User: What chemical problem does this site on the STAS/SEC14 domain-containing protein from an unclassified Maricaulis pose for an antibody Fv? Here are the sequences.

Target: MSSVIPAREPNNLVREVFSGPLNRDTLVTRIDGLIDKLGQARCFLIDLSDCDFELTAGEFMAVIDTWFERLGTTAPTALIFHPENHRDQAMLFETKGFLLGSRLKTFTSEKEAASWLEERCSLSSPEQLRI

Starting design: VH: EVQLQESGPSLVKPSQTLSLTCSVTGDSVANNLWSWIRKFPGNKLEYMGYIAQNGRTLYHPSLKSRISITRDTSKNQYYLQLNSVTTEDTATYYCARSFGDYWGQGTSVTVSS VL: DIVLTQSPATLSVTPGDSVSLSCRASQSDIIFIHWYQQKSHESPRLLIKYDEVRASGIPSRFSGSGSGTDFTLSINSVETEDFGMYFCQQFSISSFTFGGGTKLEIK

Predicted structure:
């Protein structure tokens, strides 16, 4: 059914899966790929649970800095990490996000991540403009 | 390029309030964490505190009763207020993005009768 | 309170020498160390972040290392522009204290 209402807002949610071995350079490349998909996106759901992180803790912190520099701190962001293999990465991301005052949270469950994000991305639905 | 510039009085009397402004260009005060740091005579640096993007502040415990960091996103500025100053507050005051990836030039403040 | 002790307080060297500056933390619950350079009449400049990662534009002769309570800034082949003060700064969740500094001077 076509709509004759005024212009719709674009998709507010970026949903991506990262996987495989990743070092600093390949992670930065993946972050740049998210920028290409931003449009007017205001929320991120990123599944990192299948990644093998091949970088030091200091290098990972530098990647986190790049994340916030390029994607900002205002968009609600849910990151999914492996519950055992990624404890350090999740802790570092949450720590930096907390210090910056960002709207970022880490999860080990896709269901919980999606639920948390749905409560914060209510404005991502174009249906709110069709009322 | 990000640039920070401190402004305010160079001389303040004991018991008064020190008020400093940091003006930011090349970045938005709304989008980051912003710090105040001071350097005492004798080359001692002290981290005073920050205001985070969401407005949350954190202060050095020794200053917590007399410090305030605030911002005005419409002017792209953030501020330091330090109450009840003494001669021990004589220092060069710096504003800095985050924890020091960009620094202002510093402003020298003397607390003296 | 986390105290950072930098040593030596002053290090006199000839250009071309390689040097190491020490930063020792009083407690092991810090997350990271940053290193700053401050030349006379200038603002501090970030050299090394997160123990070991060079900041943008910093020459490769600067490197950081260490863990736990013992951290080192190394300068391979000191250049005349490198003379000045060097400070370490620790990061924990609620504390961001600086060391007392090391003066690197020509002699």
């Amino acid at each position: 059914m076509s709509s004759v209402i005024p212009a719709r807002e674009p998709n507010n949610l970026v949903r991506e899966v990262f996987s495989g071995p990743l070092n600093r350079d390949t992670l930065v490349t993946r972050i740049d790929g998210l920028i290409d998909k931003l449009g007017q996106a205001r929320c991120f759901l990123i599944d990192l649970s299948d990644c093998d992180f091949e970088l030091t803790a200091g290098e990972f912190m530098a990647v986190i800095d790049t994340w916030f520099e390029r994607l900002g701190t205002t968009a609600p962001t849910a990151l999914i990490f492996h519950p055992e293999n990624h404890r350090d990465q999740a802790m570092l991301f949450e720590t930096k996000g907390f210090l910056l005052g960002s709207r970022l949270k880490t999860f080990t469950s896709e269901k919980e991540a999606a639920s948390w994000l749905e409560e914060r991305c209510s404005l991502s639905s174009p249906e709110q403009l069709r009322i | 390029e990000v640039q920070l510039q401190e402004s305010g009085p160079s001389l303040v009397k004991p018991s008064q309030t020190l008020s400093l402004t940091c003006s930011v260009t090349g970045d938005s005060v709304a989008n980051n964490l912003w710090s105040w740091i001071r350097k005492f005579p004798g080359n001692k640096l002290e981290y005073m505190g920050y205001i985070a993007q969401n407005g949350r502040t954190l202060y050095h415990p020794s200053l917590k009763s007399r410090i305030s960091i605030t911002r005005d996103t419409s002017k792209n500025q953030y501020y330091l207020q330090l109450n009840s100053v003494t001669t021990e507050d004589t220092a060069t005051y710096y504003c800095a993005r985050s924890f020091g990836d960009y620094w202002g030039q510093g402003t020298s403040v003397t607390v003296s009768s | 309170d986390i105290v950072l002790t930098q040593s030596p307080a002053t290090l006199s060297v000839t250009p071309g020498d390689s040097v190491s500056l020490s930063c020792r933390a009083s407690q092991s619950d810090i997350i990271f160390i940053h290193w700053y350079q401050q030349k006379s009449h200038e603002s501090p400049r970030l050299l090394i972040k997160y123990d070991e990662v060079r900041a943008s534009g910093i020459p490769s002769r600067f490197s950081g290392s260490g863990s736990g309570t013992d951290f080192t800034l190394s300068i391979n082949s000191v250049e005349t522009e490198d003379f000045g003060m060097y400070f370490c700064q620790q990061f924990s969740i609620s504390s961001f204290t600086f060391g007392g500094g090391t003066k690197l001077e020509i002699k």

Model: The site is mostly helical and mixes greasy side chains with charged ones. A binder must cover target M61, L92, F98, L99 and L100 while accommodating D65, E69 and K96, whose charges are costly to bury without partners. All structures and binding effects here are model predictions, with no experiment behind them. Numbering runs sequentially along each chain, not by an antibody scheme.

User: Heavy L33 rests against target L99 and L100, and heavy N54 against G101. What do L33Q and N54D do together?

Model: Predicted affinity decreases sharply, and the mutant has no reliable pose. Both swaps add polarity near a greasy patch, but their effects cannot be separated here.

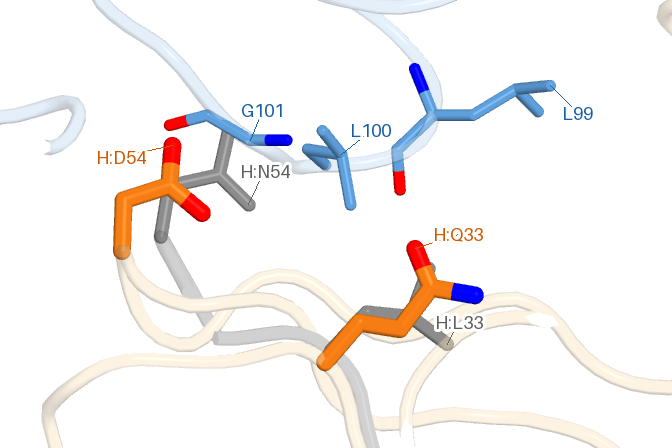
Heavy L33Q and N54D near target L99, L100 and G101, with old side chains gray, new ones orange and target residues blue. Dashes in these pictures mark polar contacts in a single prediction; a bond that most other predictions lack is treated as absent in the text.

User: And heavy L33Q alone, at that same leucine contact?

Model: It also underperforms badly in silico, with its placement uncertain. In this setting, an amide probably cannot make up for the lost leucine packing.

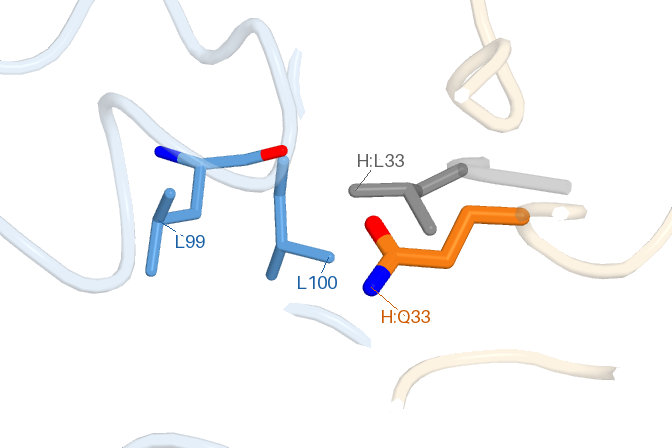
Heavy L33Q beside target L99 and L100.

User: Light I31 has no steady contact, while light F32 lies against target A57, M61 and L92. What about I31S with F32V?

Model: The modelled interaction gets much weaker, and no clear pose emerges. Valine may be too short to span the surface the ring covers, though the serine could also contribute.

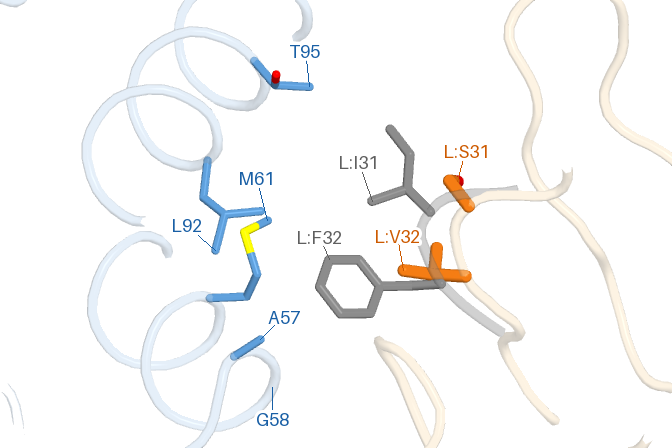
Light I31S and F32V overlaid on the earlier pose, near target A57, M61 and L92.

User: Next are heavy N54S, at the target G101 contact, and light F96A, where the ring just grazes L99.

Model: This mutant is predicted to bind worse, and its contacts are uncertain. Both side chains shrink, which may loosen the fit around that stretch of the target.

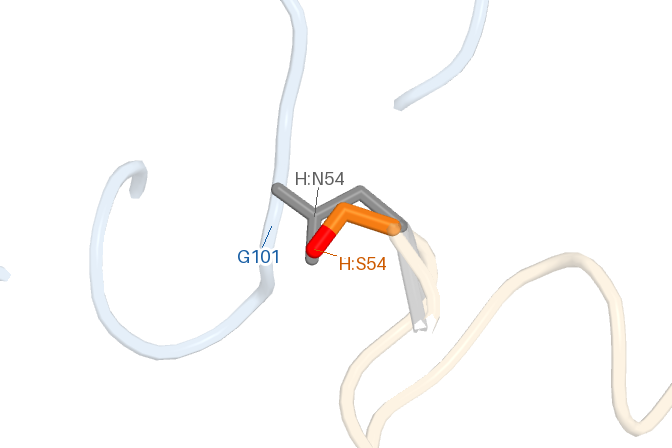
Heavy N54S beside target G101.

User: Light Y50 covers target G58, M61, A62 and D65, and hydrogen-bonds to D65 and K96. How does Y50V fare with heavy N31L, whose asparagine brushes T73?

Model: The pair is predicted to be strongly deleterious. No trustworthy pose results, but valine has neither tyrosine's broad face nor its hydroxyl, which makes it the likelier cause.

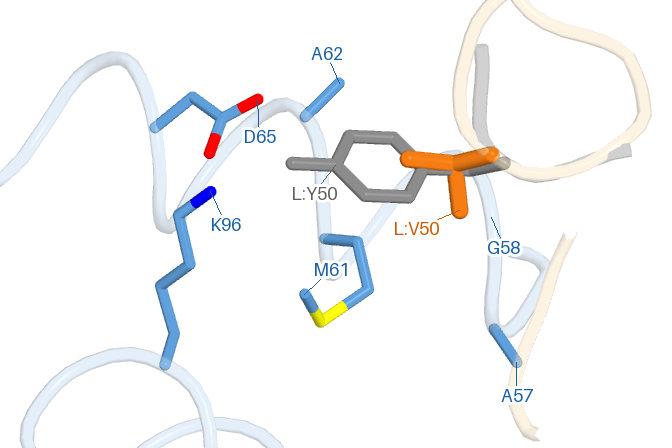
Light Y50V overlaid on the earlier pose, near target M61, D65 and K96.

User: What if light Y50V comes with heavy L33N, replacing the leucine next to target L99 and L100?

Model: Again predicted affinity decreases steeply, without a settled pose. The swaps alter contacts on both chains, and either could account for it.

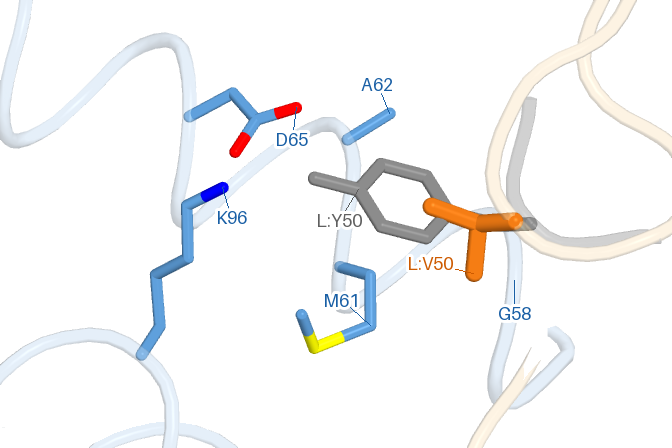
Light Y50V overlaid on the earlier pose, beside target G58, A62 and D65.

User: Light E52 touches and hydrogen-bonds to target T56, and light V53 sits against G58. What happens with E52R and V53T?

Model: The mutant is predicted to bind far worse and cannot be placed with confidence. Arginine cannot accept a hydrogen bond as glutamate does, and threonine makes a nonpolar contact more polar; either might matter.

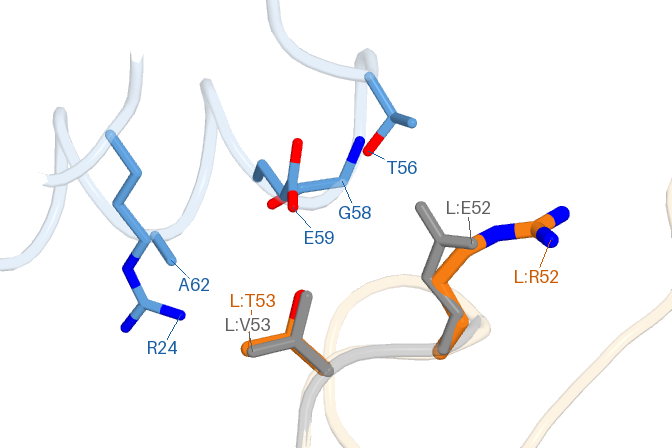
Light E52R and V53T overlaid on the earlier pose, near target R24, T56 and G58.

User: Heavy N32 only skims target L100. What does N32R do?

Model: The modelled interaction gets much weaker, leaving the pose unresolved. So slight an original contact does not explain a loss this large.

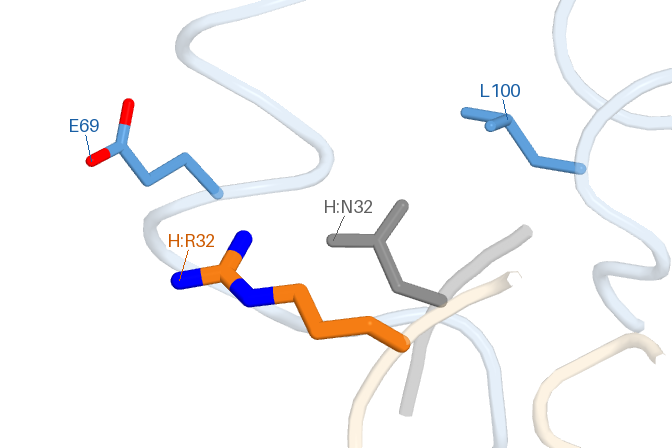
Heavy N32R with target E69 and L100.

User: How about light E52Y, changing only the partner of target T56?

Model: It underperforms by a wide margin in silico and has no dependable pose. Together with the arginine mutant, this suggests that the spot suits a carboxylate better than a bulkier group.

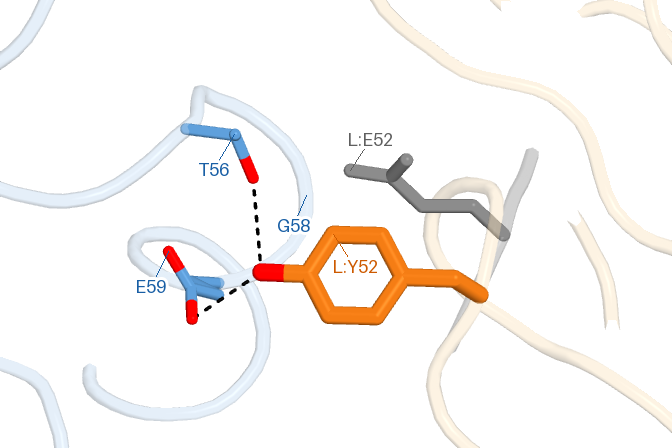
Light E52Y near target T56, G58 and E59.

User: And light Y50T, at the tyrosine bonded to target D65 and K96?

Model: That swap is predicted to be highly deleterious by itself, with no firm placement. Threonine keeps a hydroxyl, but probably cannot reach those partners or cover the helix as the ring does.

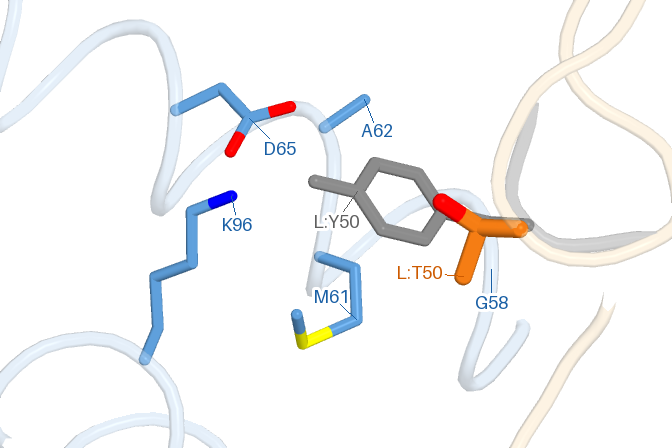
Light Y50T overlaid on the earlier pose, near target M61, D65 and K96.

User: Heavy R56 lies against target F98 and hydrogen-bonds to its backbone. What about R56I with light Y50R, at the tyrosine facing D65?

Model: Predicted affinity decreases greatly, and the contacts cannot be trusted. Isoleucine's side chain cannot donate the bond to F98. The new arginine could in principle pair with D65, but it may also be repelled by K96.

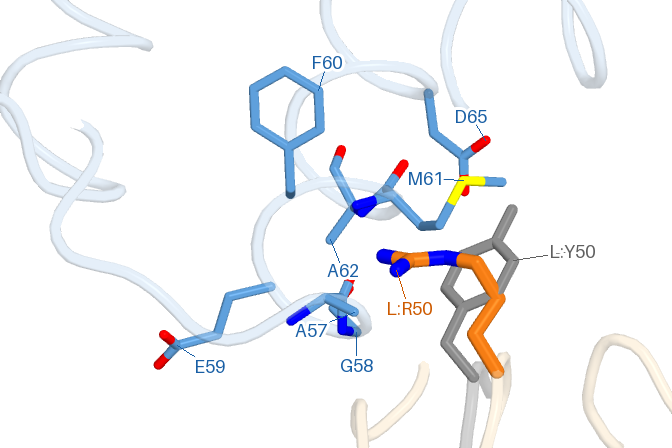
Light Y50R overlaid on the earlier pose, near target G58, M61 and D65.

User: Suppose heavy N32R, at the glancing contact with target L100, is combined with light I30F, where isoleucine has no steady partner.

Model: This mutant outperforms the start in silico and becomes the best design so far. Light F30 meets target M91, while heavy R32 holds no lasting contact. Elsewhere, heavy R97 gains a salt bridge to E69, and light V53 reaches A62. Since N32R alone does poorly, the phenylalanine seems to make the difference, perhaps by adjusting how the Fv sits, though it is never tried alone.

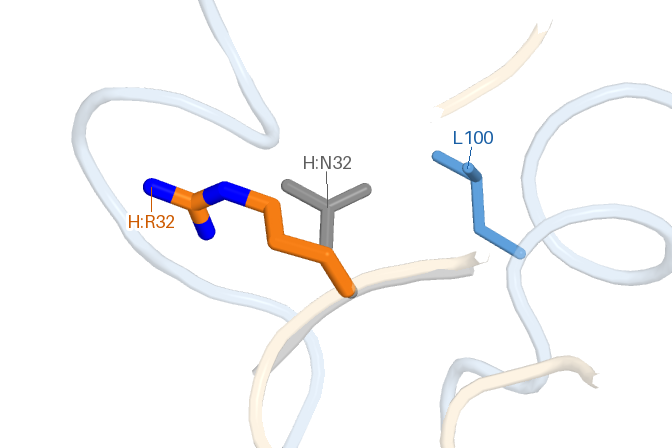
Heavy N32R near target L100.

User: In that design, light I93 touches target T95. What does I93Y change?

Model: It is predicted to be neutral and is not kept. The tyrosine contacts F98 instead of T95, apparently trading one contact for another of similar worth.

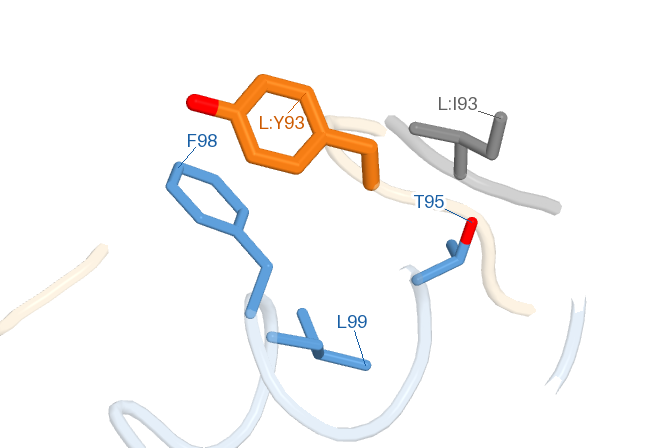
Light I93Y near target T95, F98 and L99.

User: Heavy L33 now touches target L100. Heavy Q53 touches and hydrogen-bonds to T73, and its backbone bonds to that of L100. What about L33Q with Q53I?

Model: The modelled interaction gets stronger, and both swaps carry forward. Heavy Q33 still touches L100. Heavy I53 gives up the hydrogen bond to T73, but nestles against both T73 and L100 and keeps the backbone bond. Heavy R32 gains a salt bridge to E69, and heavy Y50 a hydrogen bond to the L99 backbone.

Isoleucine may supply nonpolar cover that makes glutamine acceptable nearby. However, the background has also changed since L33Q was tried alone, so neither swap can take the credit.

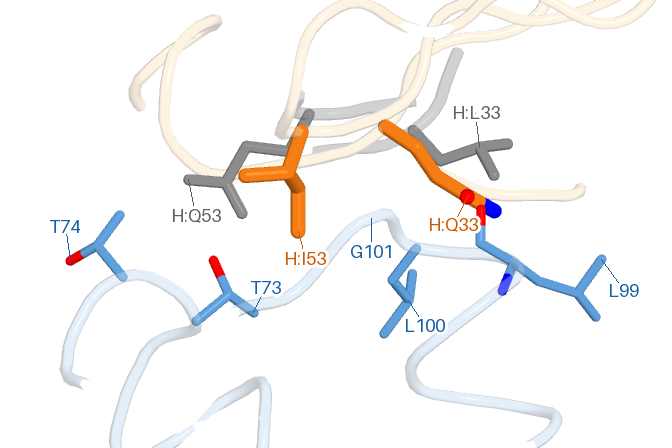
Heavy L33Q and Q53I near target T73, L99 and L100.

User: Light I31 still lacks a steady contact. How does I31M do?

Model: Predicted affinity increases, making this the best design so far. Methionine reaches target T95, probably because it is longer and more flexible than isoleucine. The gain comes despite losing the bond from heavy Y50 to the L99 backbone.

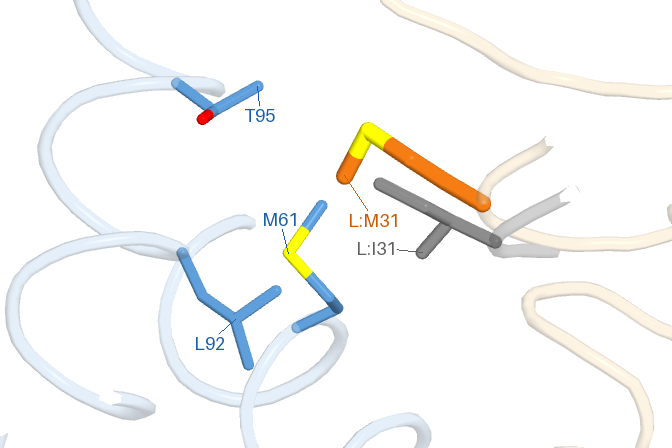
Light I31M near target M61, L92 and T95.

User: What about heavy R56E with light Y50F, changing the arginine on target F98 and the tyrosine bonded to D65 and K96?

Model: The pair is predicted to bind much worse, with no convincing pose. Glutamate cannot donate to a backbone carbonyl, and phenylalanine keeps the ring but lacks the hydroxyl. Either loss could be responsible.

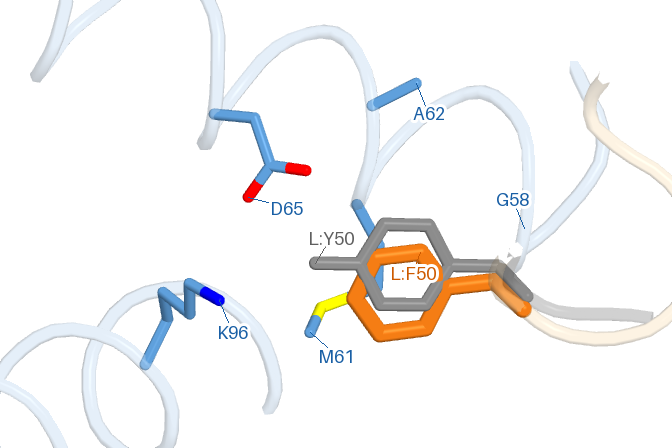
Light Y50F overlaid on the earlier pose, near target M61, D65 and K96.

User: And heavy R56L by itself, at that target F98 contact?

Model: It underperforms heavily in silico. Leucine makes no steady contact, heavy N31 loses its backbone hydrogen bond with T73, and heavy R32 and R97 both lose their salt bridges to E69. The arginine's hold on F98 therefore seems to position much of the heavy chain, which fits the isoleucine and glutamate mutants too.

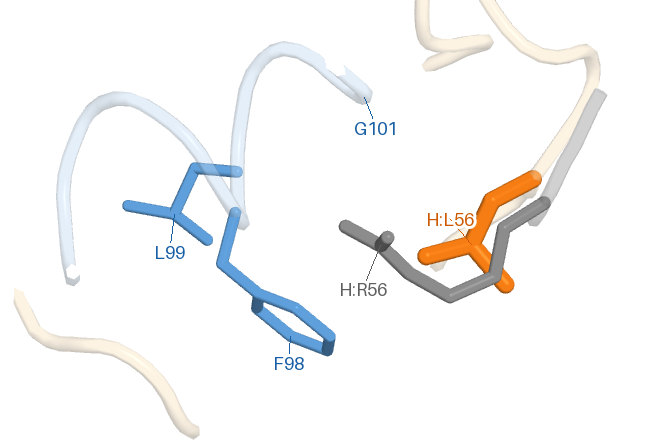
Heavy R56L near target F98, L99 and G101.

User: Which design comes out best overall?

Model: The one carrying heavy N32R, L33Q and Q53I with light I30F and I31M. It is predicted to bind far better than the start, and its modelled interface is confident.

Final design: VH: EVQLQESGPSLVKPSQTLSLTCSVTGDSVANRQWSWIRKFPGNKLEYMGYIAINGRTLYHPSLKSRISITRDTSKNQYYLQLNSVTTEDTATYYCARSFGDYWGQGTSVTVSS VL: DIVLTQSPATLSVTPGDSVSLSCRASQSDFMFIHWYQQKSHESPRLLIKYDEVRASGIPSRFSGSGSGTDFTLSINSVETEDFGMYFCQQFSISSFTFGGGTKLEIK

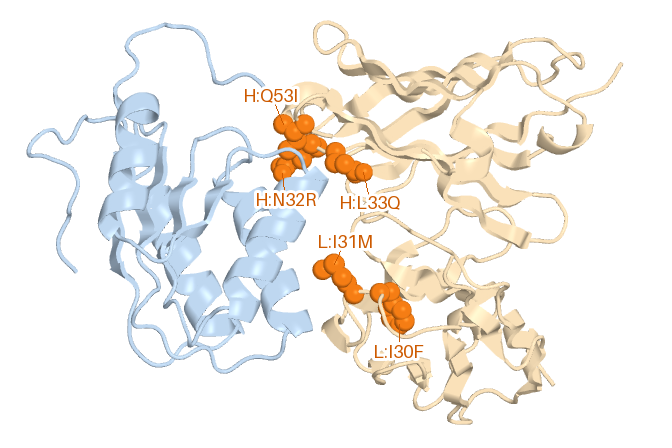
The final complex, with the target pale blue, the binder pale orange and side chains that differ from the start as orange spheres.

User: So what does this target want from a binder?

Model: On the helix bearing target M61 and D65, the predictions favor a tyrosine at light 50, offering a ring for packing and a hydroxyl for D65 and K96. Around it, light K49 pairs with D65, light E52 bonds to T56, and aromatic light F32 covers M61 and L92.

Around target F98 to L100, they favor an arginine at heavy 56 to bond with the backbone, amid nonpolar cover from heavy I53 and F99 and light F91 and I93. A flexible methionine at light 31 adds T95, and heavy R32 and R97 supply positive charge for E69.

The predictions argue against shrinking light Y50, putting bulky groups at light 52 or replacing heavy R56, and less directly against shrinking light F32. They also warn against moving swaps out of context: heavy N32R and L33Q are each predicted to be deleterious alone in the starting design, yet both belong to the best one.